User: The target is holo-[acyl-carrier-protein] synthase from Exiguobacterium sibiricum.

Target sequence: MIFGIGLDLVELEQIRQTLERQPRIVKRVLTAEEQNRFYTLSDKRQLEYLAGRFAAKEAFVKAFGTGIGADVSWLDLEVLNEASGRPVMTGPFEGTIHLSITHSDHYAAAQVLLEKRSSDVSTNLDRN

Starting antibody Fv, numbered sequentially along each chain: VH: QVQLQQWGAGLLKPSETLSLTCGVYGESLRRHIWSWVRQPPGKRLEWIGEILPRGLTDYHPSLKSRVTISLDMSKNQFSLNLTSVTAADTAVYFCARLGSGFEPELDPWGQGTLVTVSS VL: DIQMTQSPSFVSASVGDRVTITCRASQGLSNNLAWYQQKPGKAPKLVIYAADKLQSGVPSRFSGSGSGTEFTLTISSLQPEDFATYYCQHDYPTLSFGQGTKLEIK

Predicted starting complex, target first:
Amino acid sequence: MIFGIGLDLVELEQIRQTLERQPRIVKRVLTAEEQNRFYTLSDKRQLEYLAGRFAAKEAFVKAFGTGIGADVSWLDLEVLNEASGRPVMTGPFEGTIHLSITHSDHYAAAQVLLEKRSSDVSTNLDRN
Amino acid sequence: QVQLQQWGAGLLKPSETLSLTCGVYGESLRRHIWSWVRQPPGKRLEWIGEILPRGLTDYHPSLKSRVTISLDMSKNQFSLNLTSVTAADTAVYFCARLGSGFEPELDPWGQGTLVTVSS
Amino acid sequence: DIQMTQSPSFVSASVGDRVTITCRASQGLSNNLAWYQQKPGKAPKLVIYAADKLQSGVPSRFSGSGSGTEFTLTISSLQPEDFATYYCQHDYPTLSFGQGTKLEIK
């Protein structure tokens, strides 16, 4: 069962200017493990990496249906690569998080699809 | 709502180690960045450093050699150690949560602890 | 390091007055600037974030504006509870605060 779908498109130049003027954004958007990877990359790859993770996390929020800060922190979301190189997101969703990231010379884009098992439907009377 | 409560010894002699603890209530440490800030009497606020949920730290360059910030995930607490204190370290010390994302904000703050270093 | 300089350092004003406090940076900054209110013996309280966004629970008489090297905090009609010290804060290259502006009643 599809819970939600989100898509985000980010201009690399906007991310580059932001990173130049507030480099500490890296620690506010990326988890510690993501930062460990980020700092091994060249400047160009760092920009693509940050923009892609930003787009992925924004796409998750759009698929989830609530904004960052209220129910979901940037640091609740983590995108790491499998051995194959495929990006995988973990986050506060009980189900499967599907992620795809791509970039061009000027943009990064990400799409998130949230999938629930049909048996995951629960009542609001349980723990709320 | 999220609340921060801090404790620790407030009177030290020169060369001792300042040790403060901040308890976080209503939220897990793993969700945000956690900071220490101090304010010497009559002076501006001074950022000391911060710690990410998995232990990565960043410290003000002027304090880096003397400061350690640590997490205790089991107690949902984080702490500040500042070694080799002098009178210049006399200040009110605050813990605070740093917002994640593009907008840096310190909210909420702990109640503050006055630390006095005397001879 | 980027120097954050507030002006004026001290304001004497009456209830009902409009007050503007300025924070200047030694070089251009993003809109990643916050304003805090601090009363004696208390922790600072967030008022404005992202240069112009009002924190939840803060009265609408507070507003922020600015970009680049100059940012302002404005209180459109002072109330008795607004007398405090105000600090700007930015995180480039490290998290740092302005020297503060003390707002007193006259």
């Amino acid at each position: 069962m599809i819970f939600g779908i989100g898509l985000d498109l980010v201009e690399l130049e906007q991310i580059r200017q932001t990173l130049e003027r507030q480099p500490r954004i890296v620690k506010r958007v990326l988890t510690a493990e993501e930062q460990n990877r980020f700092y091994t990359l060249s400047d160009k790859r760092q920009l693509e990496y940050l923009a892609g993770r930003f787009a992925a996390k924004e796409a998750f929020v759009k698929a989830f249906g609530t904004g960052i800060g209220a129910d979901v922190s940037w640091l609740d979301l983590e995108v790491l690569n499998e051995a194959s190189g495929r990006p995988v997101m973990t986050g506060p969703f009980e189900g499967t998080i599907h992620l795809s990231i791509t970039h061009s010379d000027h943009y990064a884009a990400a799409q998130v699809l949230l999938e629930k098992r049909s048996s995951d439907v629960s009542t609001n009377l349980d723990r709320n | 709502q999220v609340q921060l409560q801090q404790w620790g010894a407030g009177l030290l002699k020169p060369s001792e180690t300042l040790s403060l603890t901040c308890g976080v209530y209503g939220e897990s440490l793993r969700r945000h960045i956690w900071s220490w800030v101090r304010q010497p009497p009559g002076k501006r606020l001074e950022w000391i450093g911060e710690i990410l949920p998995r232990g990565l730290t960043d410290y003000h360059p002027s304090l880096k050699s003397r400061v350690t910030i640590s997490l205790d995930m089991s107690k949902n607490q984080f702490s500040l150690n500042l070694t080799s204190v002098t009178a210049a370290d006399t200040a009110v010390y605050f813990c605070a949560r740093l917002g994640s994302g593009f907008e840096p904000e310190l909210d909420p703050w702990g109640q503050g602890t006055l630390v006095t270093v005397s001879s | 390091d980027i120097q954050m300089t507030q002006s004026p350092s001290f304001v004497s004003a009456s209830v009902g007055d409009r007050v503007t406090i300025t924070c200047r940076a030694s070089q251009g900054l993003s809109n990643n600037l916050a304003w805090y209110q601090q009363k004696p013996g208390k922790a600072p309280k967030l008022v404005i974030y992202a240069a112009d966004k009002l924190q939840s629970g803060v009265p609408s008489r507070f507003s922020g504006s600015g970009s680049g090297t100059e940012f302002t905090l404005t209180i459109s009609s002072l109330q008795p509870e607004d007398f405090a010290t105000y600090y700007c804060q930015h995180d480039y290259p490290t998290l740092s605060f302005g020297q503060g502006t003390k707002l007193e009643i006259k």

Model: All structures here are predicted, and the binding outcomes are computed from them rather than measured.

User: Do H:F102P and L:P93L, in the heavy and light chains respectively, make the binder stick better?

Model: Yes, predicted binding improves greatly, and this becomes the reference. In CDR-H3, proline keeps phenylalanine's packing against target F54 and W74 but gives up T18 and I25. L:93 only grazes the target either way. Elsewhere, H:E50 gains a salt bridge to R28, H:L98 packs against R28, and H:S100 hydrogen-bonds to W74's backbone. Proline may shape the loop favorably, but neither replacement is tested alone.

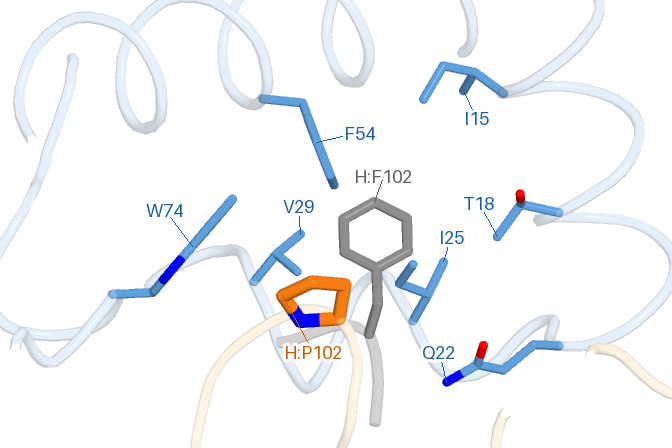
H:F102P near target T18, I25, F54 and W74, with the old side chain gray, the new one orange and target residues blue. Only one of the repeated predictions is pictured each time, with dashes for its possible hydrogen bonds; the text counts only contacts that most of the models share.

User: Assume L:T94W is introduced. Is binding predicted to drop?

Model: Yes, it is predicted to drop. Both residues merely brush target R24 from CDR-L3, so the contacts don't explain why.

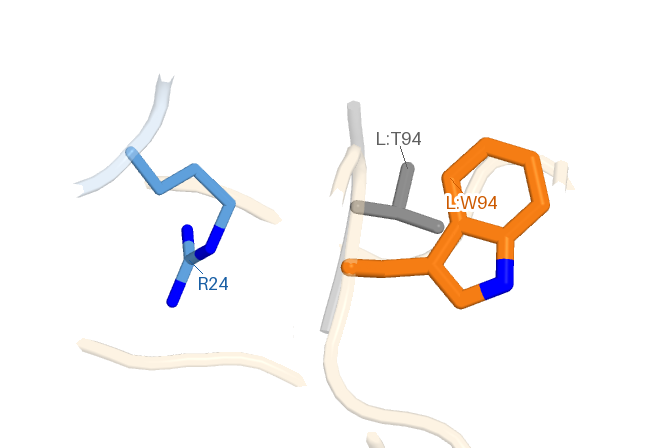
L:T94W beside target R24.

User: Is binding preserved with H:P104T?

Model: Yes, it is essentially preserved in the prediction. Threonine keeps this CDR-H3 position's packing against target R28 and adds a hydrogen bond, without evident benefit. The reference stays.

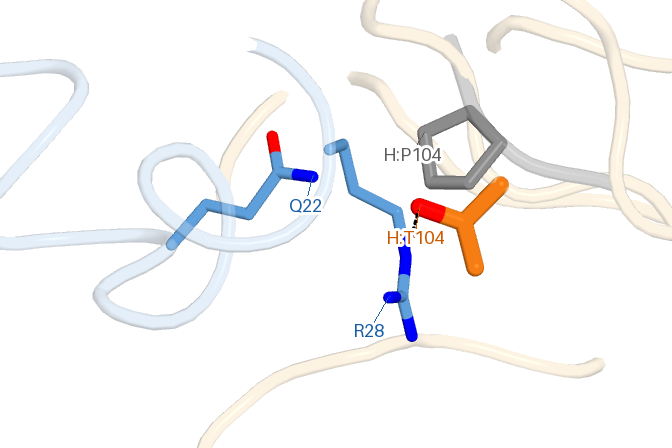
H:P104T with target Q22 and R28.

User: Does L:S30N improve binding?

Model: No, predicted binding stays roughly where it is, so serine remains. Asparagine in CDR-L1 keeps the hydrogen bond and packing with target Q22 but loses the backbone hydrogen bond and packing with R21, which appear dispensable here.

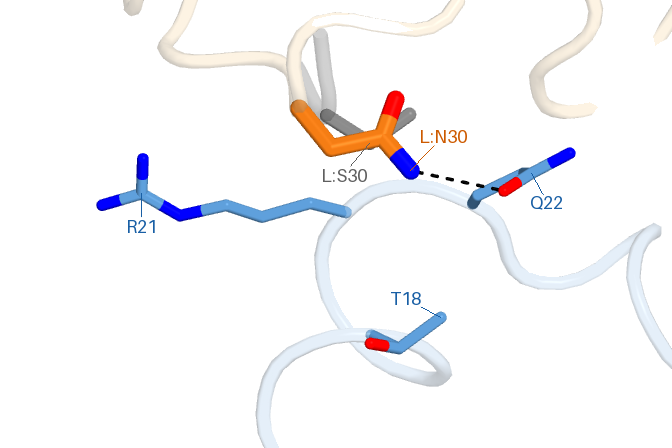
L:S30N with target T18, R21 and Q22.

User: Suppose the next trial combines H:R31S and L:L29I. Does predicted binding fall?

Model: Yes, sharply. In CDR-H1, serine keeps the backbone hydrogen bond to target S73 but loses arginine's salt bridge with D76 and hydrogen bond to D71's backbone. L:29 still hardly touches R21, while packing against A32, F54 and R28 disappears elsewhere. Losing a long, positive side chain at an acidic patch is the likelier cause, though it isn't isolated.

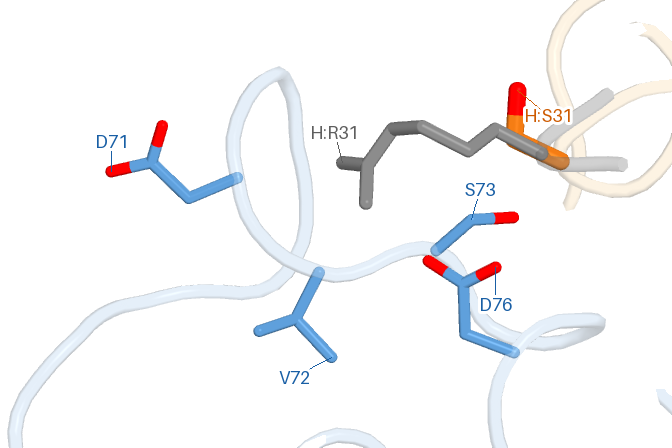
H:R31S with target D71, V72, S73 and D76.

User: Does binding hold up with H:G101Q and L:S30T?

Model: No, it is predicted to weaken. Glutamine loses glycine's backbone-to-backbone hydrogen bond with target R28, and neighboring H:S100 loses its contacts with S73, W74 and L75. L:T30 keeps the Q22 hydrogen bond and adds packing against T18, but drops the backbone bond to R21. Since L:S30N tolerates that loss, I suspect CDR-H3 needs glycine's flexibility or small size.

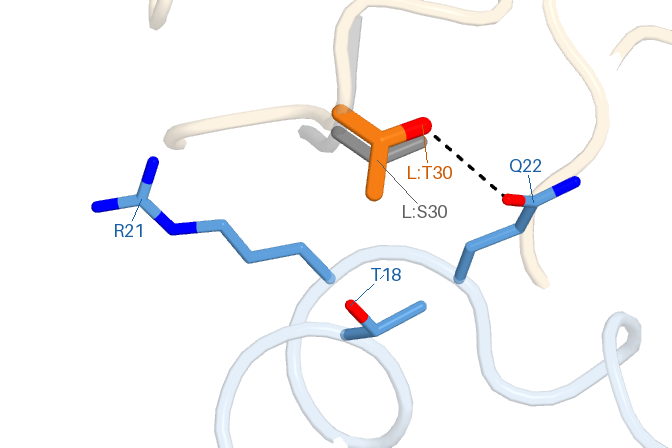
L:S30T with target T18, R21 and Q22.

User: Does H:R54G strengthen binding?

Model: Yes, predicted binding improves, making this the new reference. The CDR-H2 arginine only skims target A32, E33 and E78, and glycine makes no lasting contact. Meanwhile, H:R31 and L:Y92 gain hydrogen bonds to the backbones of A70 and E20, respectively. Shedding a loosely engaged side chain may let the antibody settle better.

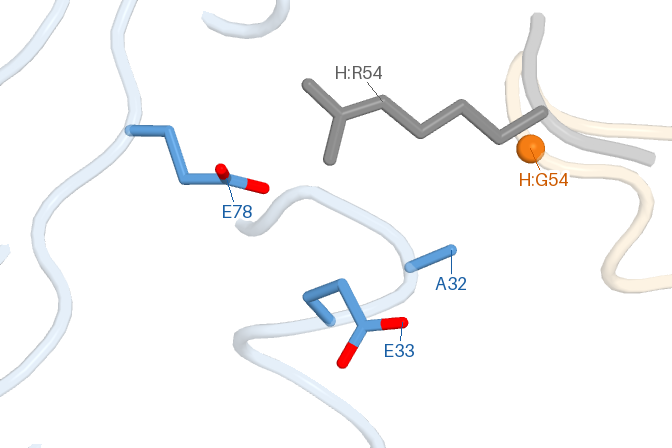
H:R54G with target A32, E33 and E78.

User: With H:L52F, is binding expected to drop?

Model: Yes, it is expected to drop. Leucine in CDR-H2 lightly touches target K27, L30, T31, A32 and Q35. Phenylalanine packs against K27, but H:I33 loses its packing with R28, H:L56 with Q35, and L:Y92 its E20 bond. The larger ring may push its neighbors out of position.

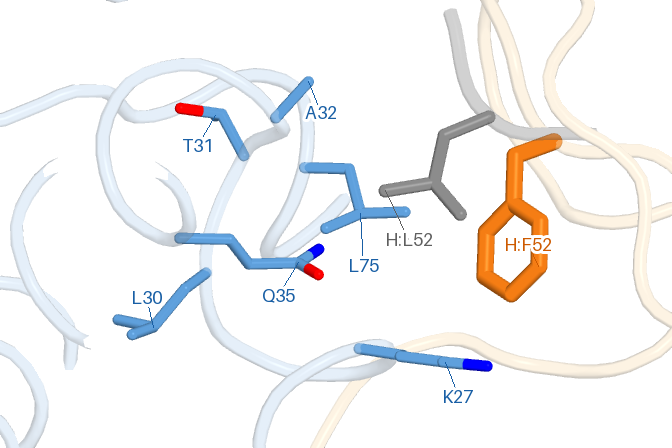
H:L52F with target K27, L30, T31, A32, Q35 and L75.

User: Is binding preserved with L:Y92I and L:L93W?

Model: No, the prediction shows a large reduction. Isoleucine packs against target R21, Q22 and P23 but has no hydroxyl and loses tyrosine's hydrogen bond to E20's backbone. Tryptophan adds packing against P23, yet H:E50 and H:L98 lose their R28 contacts and L:S30 its Q22 bond. Either CDR-L3 replacement could be responsible.

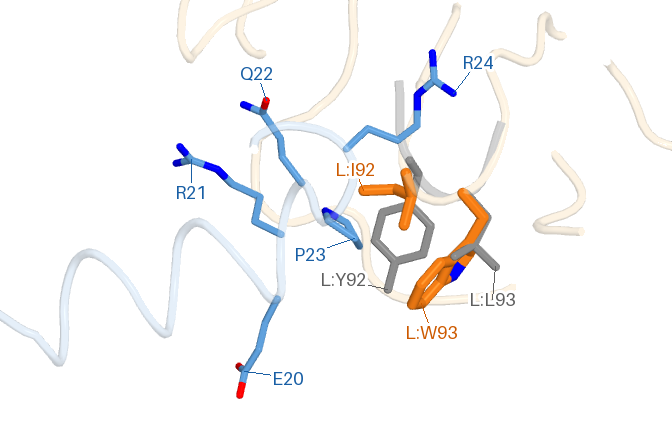
L:Y92I and L:L93W with target E20 through R24.

User: Do L:G28D and L:S30D make it bind more tightly?

Model: No, predicted binding is about level, and neither is kept. L:D28 gains a salt bridge and packing with target R21, while L:D30 gives up serine's hydrogen bonds and packing with R21 and Q22. Heavy-chain contacts also shuffle, with H:E50 losing its R28 bridge. Gains and losses may cancel.

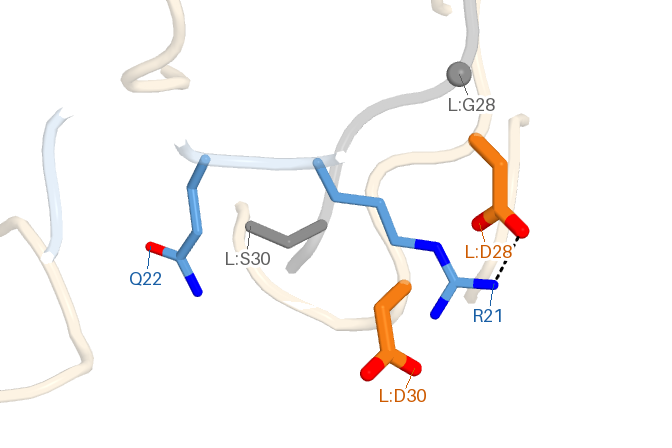
L:G28D and L:S30D with target R21 and Q22.

User: Assume L:L93D is introduced. Is a drop predicted?

Model: No, binding is predicted to stay level, so leucine remains. It grazes target P23 and R24, and aspartate grazes only R24, forming no salt bridge. This position apparently needn't be hydrophobic.

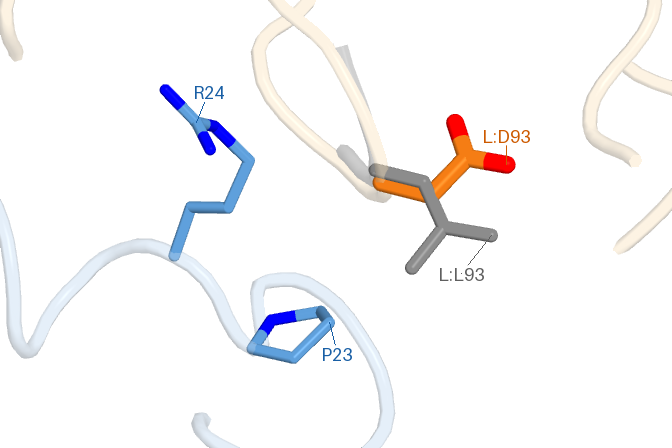
L:L93D with target P23 and R24.

User: Is binding maintained with H:R31I, H:E50L, H:L52R and H:P104R?

Model: No, predicted binding is far worse, and the complex cannot be modelled reliably, so the new contacts are unknown. The replacements remove the charges that pair H:R31 with target D76 and H:E50 with R24 and R28. They also put arginines where the reference approaches K27 and R28. Lost attraction and added repulsion are plausible, but no single replacement can be blamed.

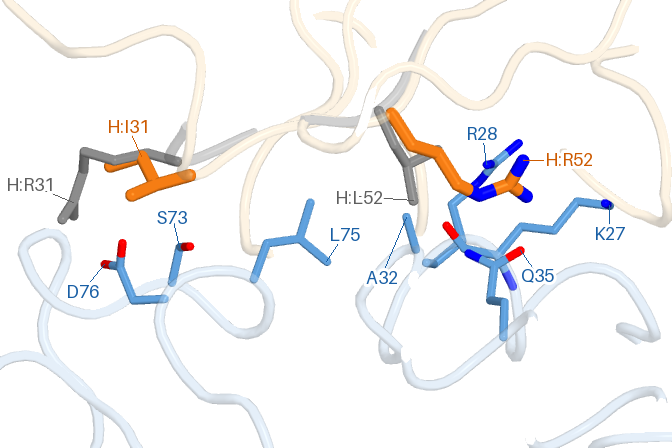
H:R31I and H:L52R laid onto the reference's pose, with target K27, R28, S73, L75 and D76.

User: Does L:D91K improve binding?

Model: No, it makes predicted binding much worse, again with no trustworthy binding arrangement. The CDR-L3 aspartate packs against target R24 and forms salt bridges with R24 and R28. Lysine presumably turns that attraction into repulsion, and here the replacement acts alone.

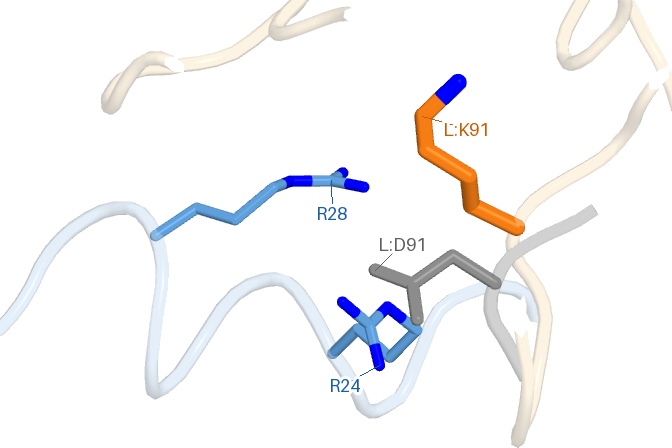
L:D91K with target R24 and R28.

User: Suppose we take H:P104W and L:L93Y. Is binding predicted to decline?

Model: Yes, steeply. Tryptophan extends proline's packing from target R28 to I25, V29 and W74, while tyrosine packs against P23 and hydrogen-bonds to R24 through its backbone. However, H:P53 and H:S100 lose their L75 packing, and H:S100 its W74 backbone bond. The added bulk may pry that patch away, though the two effects can't be separated.

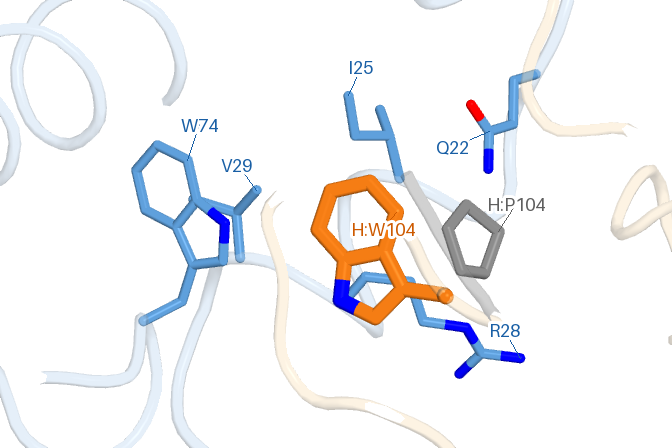
H:P104W with target Q22, I25, R28, V29 and W74.

User: Is binding preserved with H:H32E, H:S100G, H:P104L and L:L29G?

Model: No, it is greatly reduced in the prediction. H:G100 loses serine's bond to target W74's backbone and its packing with L75. H:L104 trades R28 packing for a backbone hydrogen bond, while H:32 and L:29 remain marginal contacts. H:P53 also leaves L75, and bonds to R28 and Q22 vanish elsewhere. A loosened W74–L75 patch may again contribute, but the cause isn't isolated.

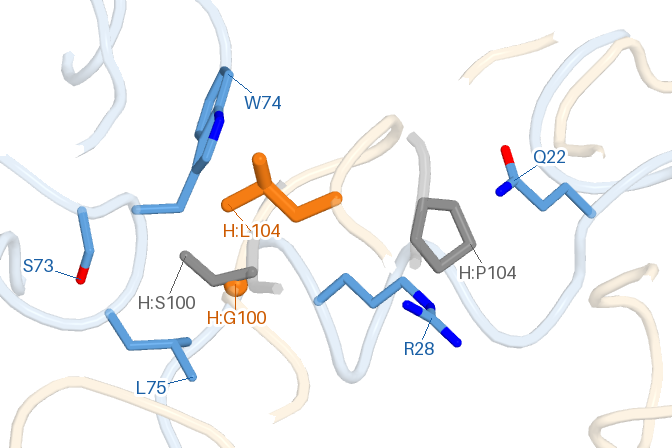
H:S100G and H:P104L with target R28, S73, W74 and L75.

User: Do H:L29V, H:S100Q, H:E103R and L:T94W make the binder stick better?

Model: Yes, predicted binding improves, and all four enter the reference. Glutamine reaches further than serine, hydrogen-bonding to the backbones of both target W74 and L75 and packing against both. H:V29 makes no stable contact, H:R103 grazes R28, and L:W94 still only brushes R24. Elsewhere, H:G101 and L:N32 gain hydrogen bonds to R28 and Q22, while losses include H:E50's R28 bridge. Glutamine is a plausible driver, but it isn't tested alone, and L:T94W by itself lowers predicted binding in an earlier background.

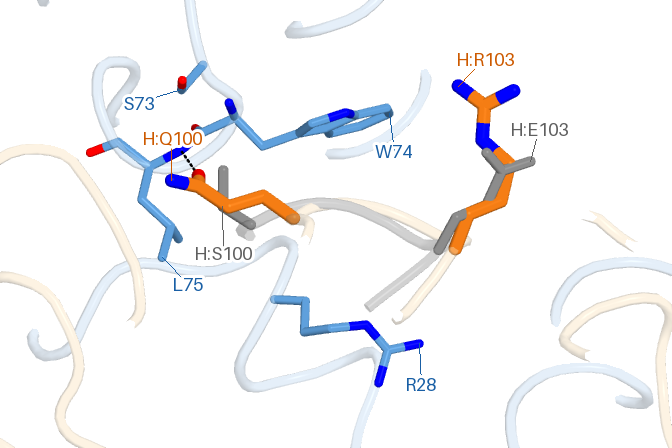
H:S100Q and H:E103R with target R28, S73, W74 and L75.

User: Which design is best overall?

Model: This last reference, carrying H:L29V, H:R54G, H:S100Q, H:F102P, H:E103R, L:P93L and L:T94W. It has a confidently modelled interface and is predicted to bind far better than the start.

Its sequence: VH: QVQLQQWGAGLLKPSETLSLTCGVYGESVRRHIWSWVRQPPGKRLEWIGEILPGGLTDYHPSLKSRVTISLDMSKNQFSLNLTSVTAADTAVYFCARLGQGPRPELDPWGQGTLVTVSS VL: DIQMTQSPSFVSASVGDRVTITCRASQGLSNNLAWYQQKPGKAPKLVIYAADKLQSGVPSRFSGSGSGTEFTLTISSLQPEDFATYYCQHDYLWLSFGQGTKLEIK

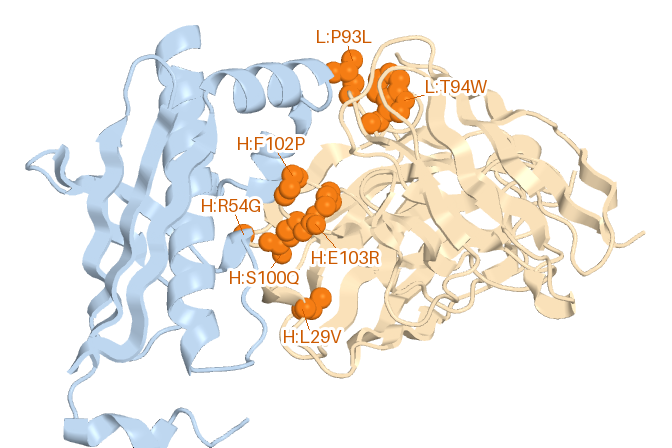
The final complex, with the target pale blue, the binder pale orange and side chains that differ from the start as orange spheres.

User: What does this target want from a binder?

Model: The predictions favor acidic side chains facing target R24, K27 and R28: most clearly L:D91, alongside H:E50 and H:D58. Target D76 suits a long, positive partner, H:R31. At W74 and L75, the best design combines glutamine at H:100, bonding to the target backbone, with packing from H:I33, H:P53 and H:P102. Glycine at H:101 and a compact residue at H:104 appear to suit R28, and glycine beats arginine at H:54. Around R21 through P23, L:Y92 supplies packing, while L:S30 and L:N32 hydrogen-bond to Q22.

The predictions argue against lysine at L:91 and phenylalanine at H:52. Less certainly, since they come only in combinations, they disfavor large aromatics at H:104 or L:93 and removing the side chain at H:100 or the charge at H:31. Extra contacts seem of little use when they displace existing ones.